# Antibody Fv variants against a Cro/C1-type helix-turn-helix protein

The site on this target, a Cro/C1-type helix-turn-helix DNA-binding protein from Flavobacteriales, posed a mixed chemical problem. Its largely helical surface set acidic and basic side chains beside aromatic and aliphatic ones, so a binder had to cover nonpolar patches while providing partners for nearby charges. All structures and binding effects described here were computed, and none was measured.

Target sequence: MSVFGFESEFFIRISNLFVSMTEANRKIVEFIRDEWVVPLNNNSKFAVDHNIDEKTVRRIRDDETYQIALLTIMRICHGKNITLANFFKMVGI

Starting Fv: VH: QVQLQQSAAELARPGASVKMSCKASGYTFTNYLMHWIKQRPGQGLEWIGYIDPETGNTEYNQKFRDKTTLTADKSSSTAYMQLSSLTSEDSAVYYCARSFMDLPYINYWGQGTLVTVSA VL: QAVVTQESALTTSPGETVTLTCRSSTGAVTTDNDANWVQEKPDHLFTGLIGGTNYRMPGVPARFSGSLIGDKAALTITGAQTEDEAIYFCALWYGNQLVFGGGTKLTVL

Backbone model:
Amino acid sequence: MSVFGFESEFFIRISNLFVSMTEANRKIVEFIRDEWVVPLNNNSKFAVDHNIDEKTVRRIRDDETYQIALLTIMRICHGKNITLANFFKMVGI
Amino acid sequence: QVQLQQSAAELARPGASVKMSCKASGYTFTNYLMHWIKQRPGQGLEWIGYIDPETGNTEYNQKFRDKTTLTADKSSSTAYMQLSSLTSEDSAVYYCARSFMDLPYINYWGQGTLVTVSA
Amino acid sequence: QAVVTQESALTTSPGETVTLTCRSSTGAVTTDNDANWVQEKPDHLFTGLIGGTNYRMPGVPARFSGSLIGDKAALTITGAQTEDEAIYFCALWYGNQLVFGGGTKLTVL
């Protein structure tokens, strides 16, 4: 545990930002899983429809630690014909 | 599979209060808004309001603001609506319904809870 | 208070294309109204079909589509089926307030 001081406060603030970014990414993956991957219930079809690897679809579905890349998000949104801005509003970030 | 399971029918007297529940399953409860909608016989649908289960923040239809209280329990994935000072005008079926956060597209509905207010 | 108006009833036949409309008392319906379409089947079975004017919910058949036509929101069923017999509600957002229409009873004969 860092002792509180000028540098300790800065380190704590940076650590909180990283945790917040990781949590936002998980909300994105959970939305894709819950709204699109699970209801379709066909990983191979989802992968083809969105120009992504089927392994990525399995990680979205099954890997509770998976962090999704921006390019993957953009490909999914392109396949859904929705803007990235509207997608983030659907998720609430 | 997304499910919204609502509590059993309520029979109440004028002036009383009732509290009904909506238990969510098959998705991450705190990632979606929960709406409440009223349906009276022979009348259309009336939007009551919504709650953000993550923050507890609410938005109400002005008509229902003094009538209703919306709450949520993250640990049980359950949303609640309390109706106070009941009158015969409150006799209706009440639905919970889920939507996206900042684009409030409503997609899944509960089966409804019937409230009957009689003297 | 805004009033949202729908046809009270429409009749179609299997295989036909039918369009239901949703009018706002405040003026033309736009994308800012984020029109929602909801299906009610017997015993109070509600299903969300369309949100944001034209976003089809996962699992909703492709024969359902949403659009703006003139000053109204519209739900089009291309190739109606007998199981599409239901009541259809539209709902329009006015800022942070949602207003439902009266519903359209669709009969498929």

Heavy- and light-chain residues carry the prefixes H: and L: and are numbered sequentially along each chain; target residues have no prefix. In the starting model, CDR-H1 lay against E30, F31, R33 and D34, CDR-H3 reached from F31 and E35 to N86 and K89–G92, and CDR-L2 met E35, W36, P39 and M90. Each mutant was made from and compared with the template, the best design up to that point, beginning with the starting Fv.

1. H:Y27L/H:R98K greatly reduced predicted binding. In the template, H:Y27 of CDR-H1 rested against D34, and H:R98 of CDR-H3 formed a salt bridge with E35. The mutant could not be placed reliably on the target. Leucine lacks the flat ring, and lysine keeps the charge but has less reach and fewer hydrogen-bond donors than arginine, so either change could have been responsible.

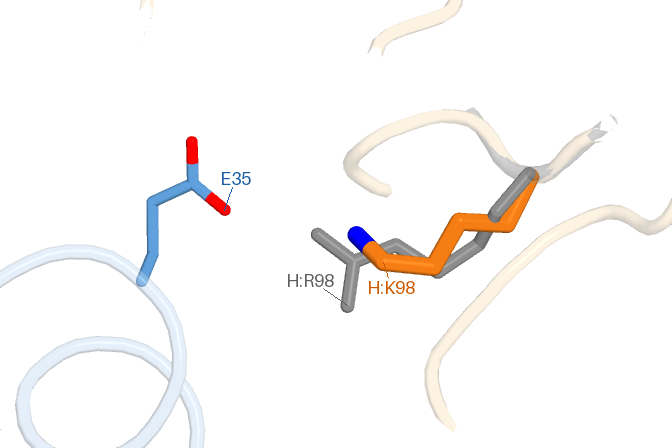
H:R98K near E35, with the mutant overlaid on the template's pose, the old side chain in gray, the new one in orange and the target in blue. Each close-up shows one of several predicted models, with close polar atoms joined by dashes; the text counts only contacts that most of the models share.

2. With H:F100Y, predicted binding was improved, and this mutant became the template. The CDR-H3 ring still lay against F31, E35 and M90, while the added hydroxyl allowed a hydrogen bond to E35. Tyrosine probably suited this spot because it served both the nonpolar side chains and the carboxylate. L:P58 lost its contact with P39.

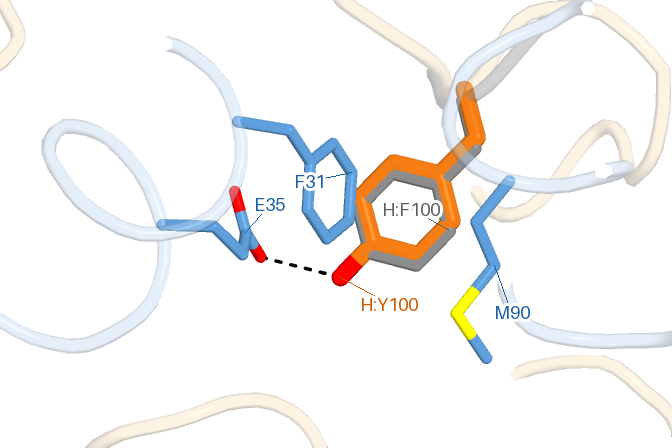
H:F100Y with target residues F31, E35 and M90.

3. Predicted binding fell sharply for H:Y105L/L:Y55V. H:Y105 in CDR-H3 had only grazed M90, whereas L:Y55 in CDR-L2 had hydrogen-bonded to W36 and covered I82 and M90. No dependable binding mode emerged for the mutant. The fuller contacts of L:Y55 made its loss the likelier cause, although the pair could not be separated.

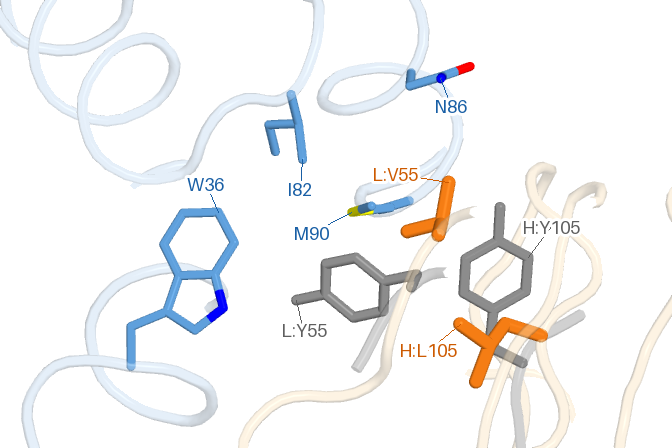
L:Y55V and H:Y105L with W36, I82, N86 and M90.

4. H:Y32R improved predicted binding and was carried forward with H:F100Y. The tyrosine in CDR-H1 had packed against F31; arginine kept that contact and added a salt bridge to E35. Its long stem and charged tip appeared well matched to an aromatic ring beside an acid. Elsewhere, H:Y105 settled against M90.

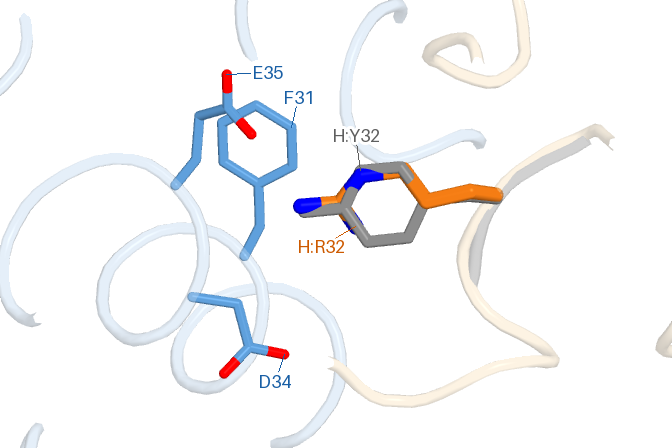
H:Y32R with F31, D34 and E35.

5. For H:Y27R, predicted binding was greatly reduced. The tyrosine had leaned on D34, and although arginine might in principle pair with that acid, the mutant had no well-defined pose. The ring may have supplied a shape, against the target or within CDR-H1, that a flexible cation could not.

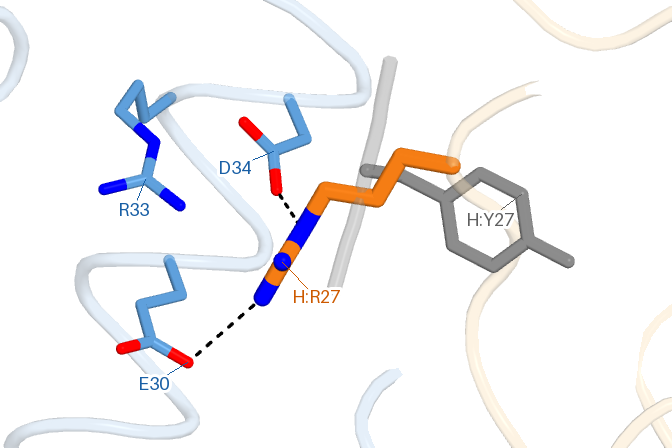
H:Y27R with E30, R33 and D34.

6. L:Y55H caused a large reduction in predicted binding. Histidine lost the hydrogen bond to W36 and only brushed I82 and M90, and H:Y105 also lost its packing against M90. Though aromatic and polar, histidine was probably too short to span W36 and M90 as tyrosine had.

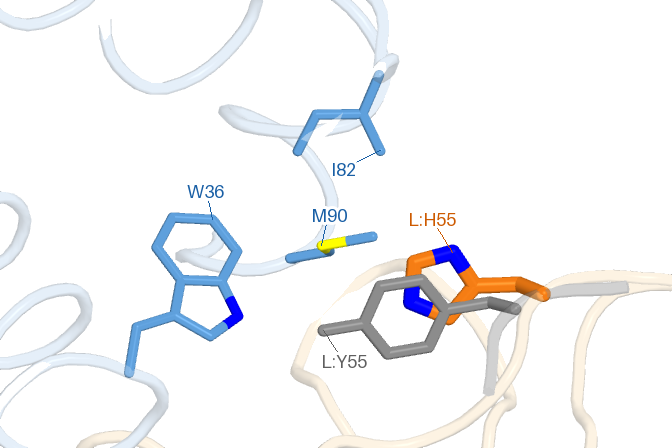
L:Y55H with W36, I82 and M90.

7. Predicted binding was also far weaker with L:Y55G. Glycine removed the whole side chain that had bonded to W36 and covered M90, and the position of the Fv became uncertain. This suggested that the tyrosine helped anchor the light chain.

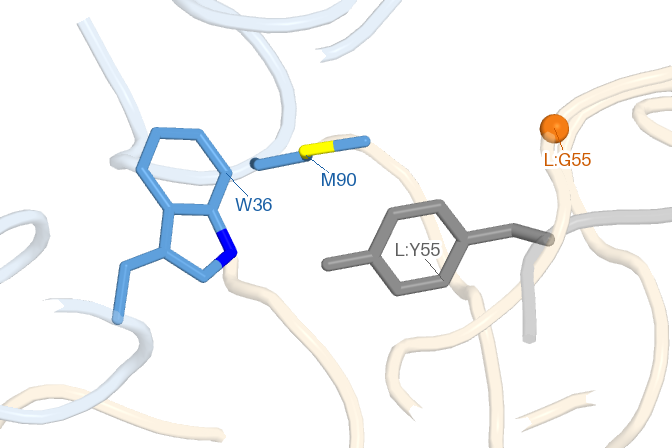
L:Y55G with W36 and M90.

8. H:R32I reduced predicted binding severely. Arginine had contacted F31 and paired with E35, whereas the isoleucine mutant gave no credible complex. Loss of charge alone was an unlikely explanation, since the original tyrosine had supported a pose. A short, branched side chain may also have been unable to lie along F31.

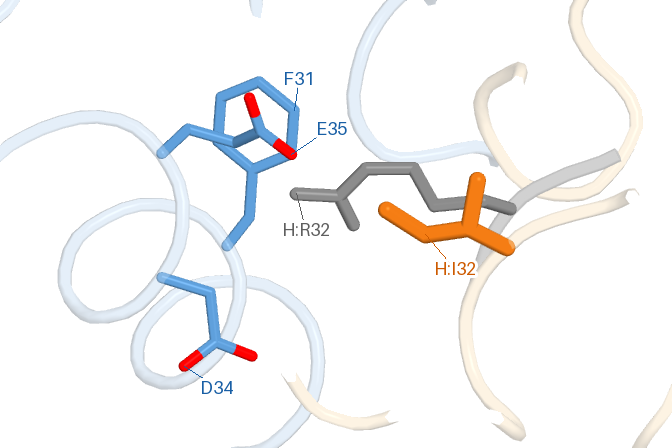
H:R32I with F31, D34 and E35.

9. Combining H:Y100H/L:Y55P greatly reduced predicted binding. The changes replaced two tyrosines bordering M90, one hydrogen-bonded to E35 and the other to W36, and the complex could not be modelled with confidence. Histidine offers a smaller ring, and proline lacks a hydroxyl and constrains the backbone. Given the other results at L:55, proline might have sufficed, leaving the effect of H:Y100H unknown.

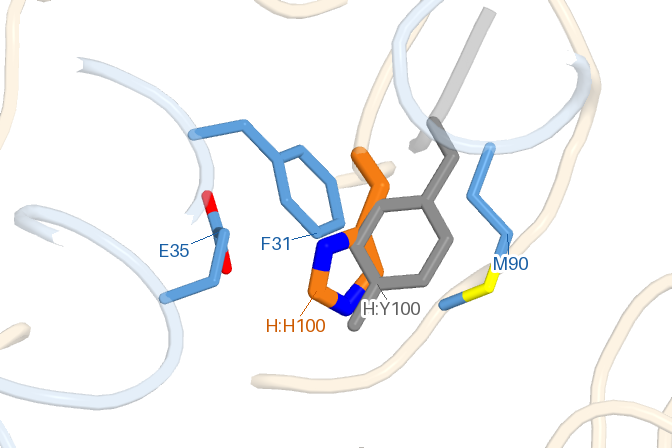
H:Y100H with F31, E35 and M90.

10. With H:T28W, predicted binding was reduced. The CDR-H1 threonine had hydrogen-bonded to E30 and R33, packed against E30 and bonded to D34 through the backbone. Tryptophan retained only the packing against E30. A small hydroxyl-bearing residue seemed to fit this charged stretch of helix better than a bulky ring.

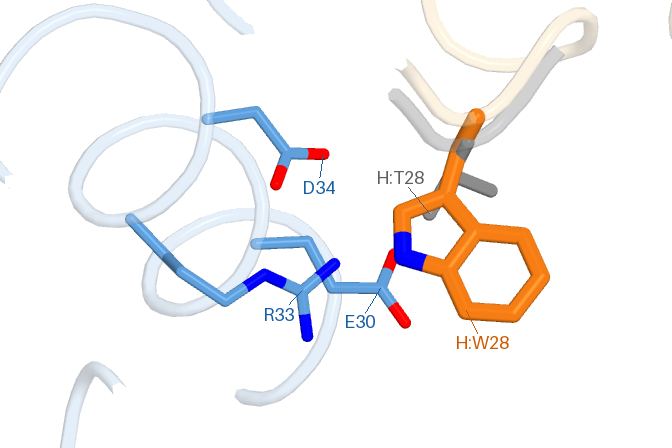
H:T28W with E30, R33 and D34.

11. A steep drop in predicted binding followed L:Y55L. Leucine could in principle cover M90 as tyrosine had, but it could not hydrogen-bond to W36, and no reliable pose was obtained. Together with the histidine result, this implied that the position needed tyrosine's combination of ring, length and hydroxyl.

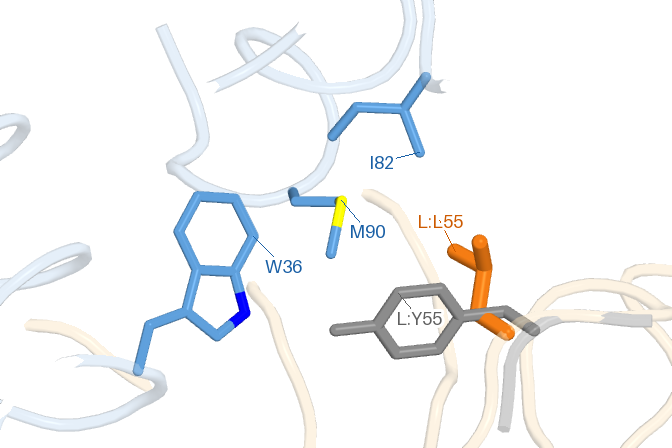
L:Y55L with W36, I82 and M90.

12. H:D102G/L:W93R left predicted binding essentially unchanged, and the template was retained. Glycine in CDR-H3 kept the backbone-to-backbone hydrogen bond with K89 but lost the aspartate's packing against it. Neither residue at L:93, in CDR-L3, touched the target consistently. Packing also lapsed between H:T28 and E30, H:M101 and V91, and H:L103 and N86. These contacts appeared dispensable, unless a gain elsewhere masked their loss.

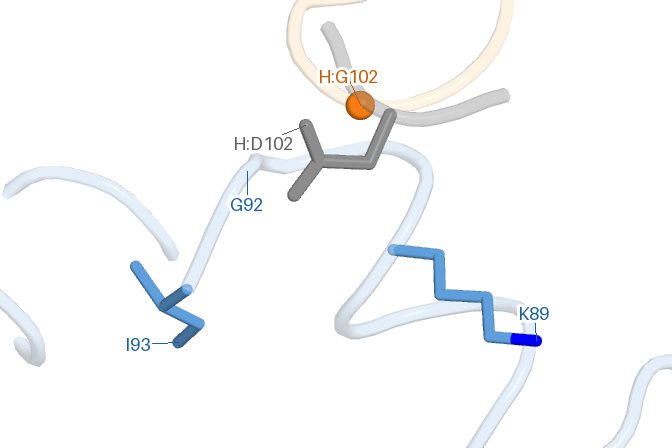
H:D102G with K89, G92 and I93.

13. Predicted binding was greatly reduced by H:R32E. The change reversed the charge of a residue that had rested on F31 and formed a salt bridge with E35, and the mutant had no trustworthy pose. Repulsion from E35, and perhaps D34, was a plausible cause.

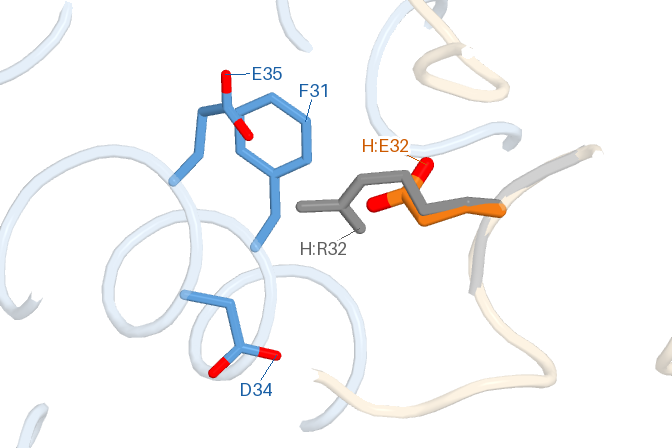
H:R32E, overlaid on the template's pose, with F31, D34 and E35.

14. H:Y27S likewise produced a large loss of predicted binding. Serine kept a hydroxyl but removed the ring that had rested against D34, and the binding mode was left unresolved. As with arginine, and with leucine in the double mutant, the result was consistent with a need for the aromatic ring.

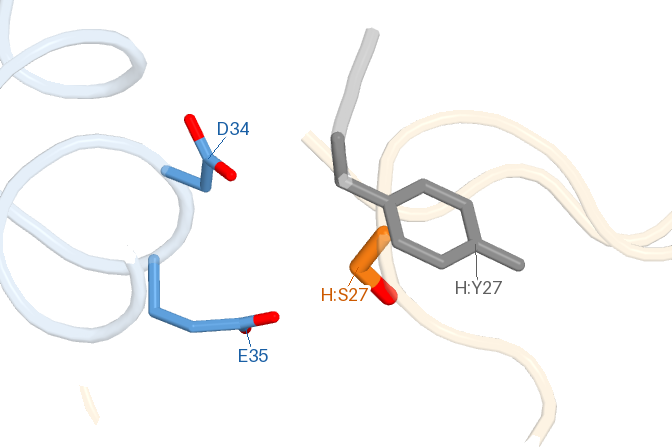
H:Y27S with D34 and E35.

15. For H:D52N/H:D102G, predicted binding was improved, and both changes were kept. Position H:52 in CDR-H2 had no stable target contact as either aspartate or asparagine. H:G102 preserved the backbone bond to K89, with the same packing losses as in mutant 12. These contacts did not explain the gain. Removing two negative charges may have eased the approach to the acidic patch, but neither change was tested alone.

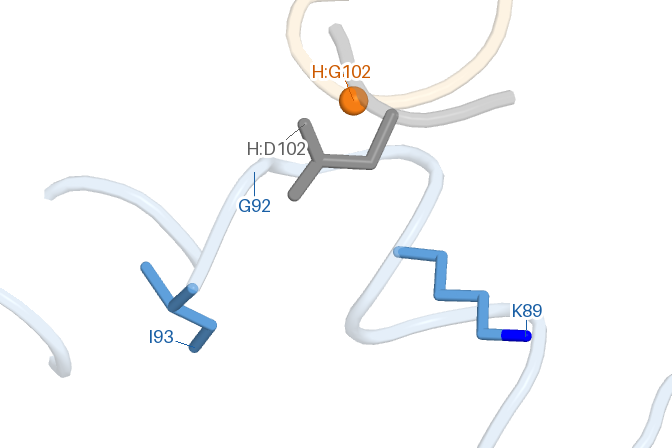
H:D102G with K89, G92 and I93.

The best design overall was mutant 15, which carried H:Y32R/H:D52N/H:F100Y/H:D102G. Its predicted binding was greatly improved over that of the starting Fv, and its interface was modelled with confidence.

Final Fv: VH: QVQLQQSAAELARPGASVKMSCKASGYTFTNRLMHWIKQRPGQGLEWIGYINPETGNTEYNQKFRDKTTLTADKSSSTAYMQLSSLTSEDSAVYYCARSYMGLPYINYWGQGTLVTVSA VL: QAVVTQESALTTSPGETVTLTCRSSTGAVTTDNDANWVQEKPDHLFTGLIGGTNYRMPGVPARFSGSLIGDKAALTITGAQTEDEAIYFCALWYGNQLVFGGGTKLTVL

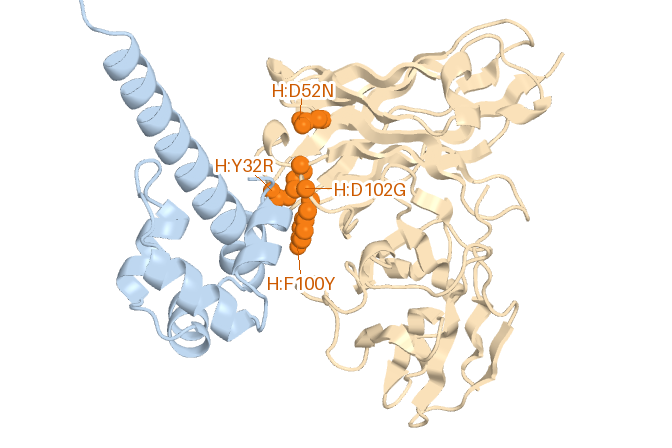
The final complex, with the target in pale blue, the binder in pale orange and the side chains that differ from the start as orange spheres.

Taken together, the predictions favored surrounding E35 with cations and hydrogen-bond donors while covering F31 and M90. In the final model, H:R32 and H:R98 formed salt bridges with E35, and H:Y100 and H:N107 hydrogen-bonded to it. Arginine at H:32 and tyrosine at H:100 each combined that polar role with packing against F31. Tyrosine was also preferred at L:55, spanning W36 and M90, and at H:27, against D34, while H:28 favored threonine for bonding to R33 and D34.

Along K89 and M90, H:G102 and H:M101 bonded through the backbone, and H:102 appeared to need no side chain. H:L103 and H:Y105 added cover over M90, and polar pairs joined H:N31 to E30, H:E54 to K27 and H:Y105 to N86, although none of these positions was varied alone. The predictions argued against an acidic or short, branched residue at H:32, a bulky ring at H:28, and giving up the tyrosine at H:27 or L:55.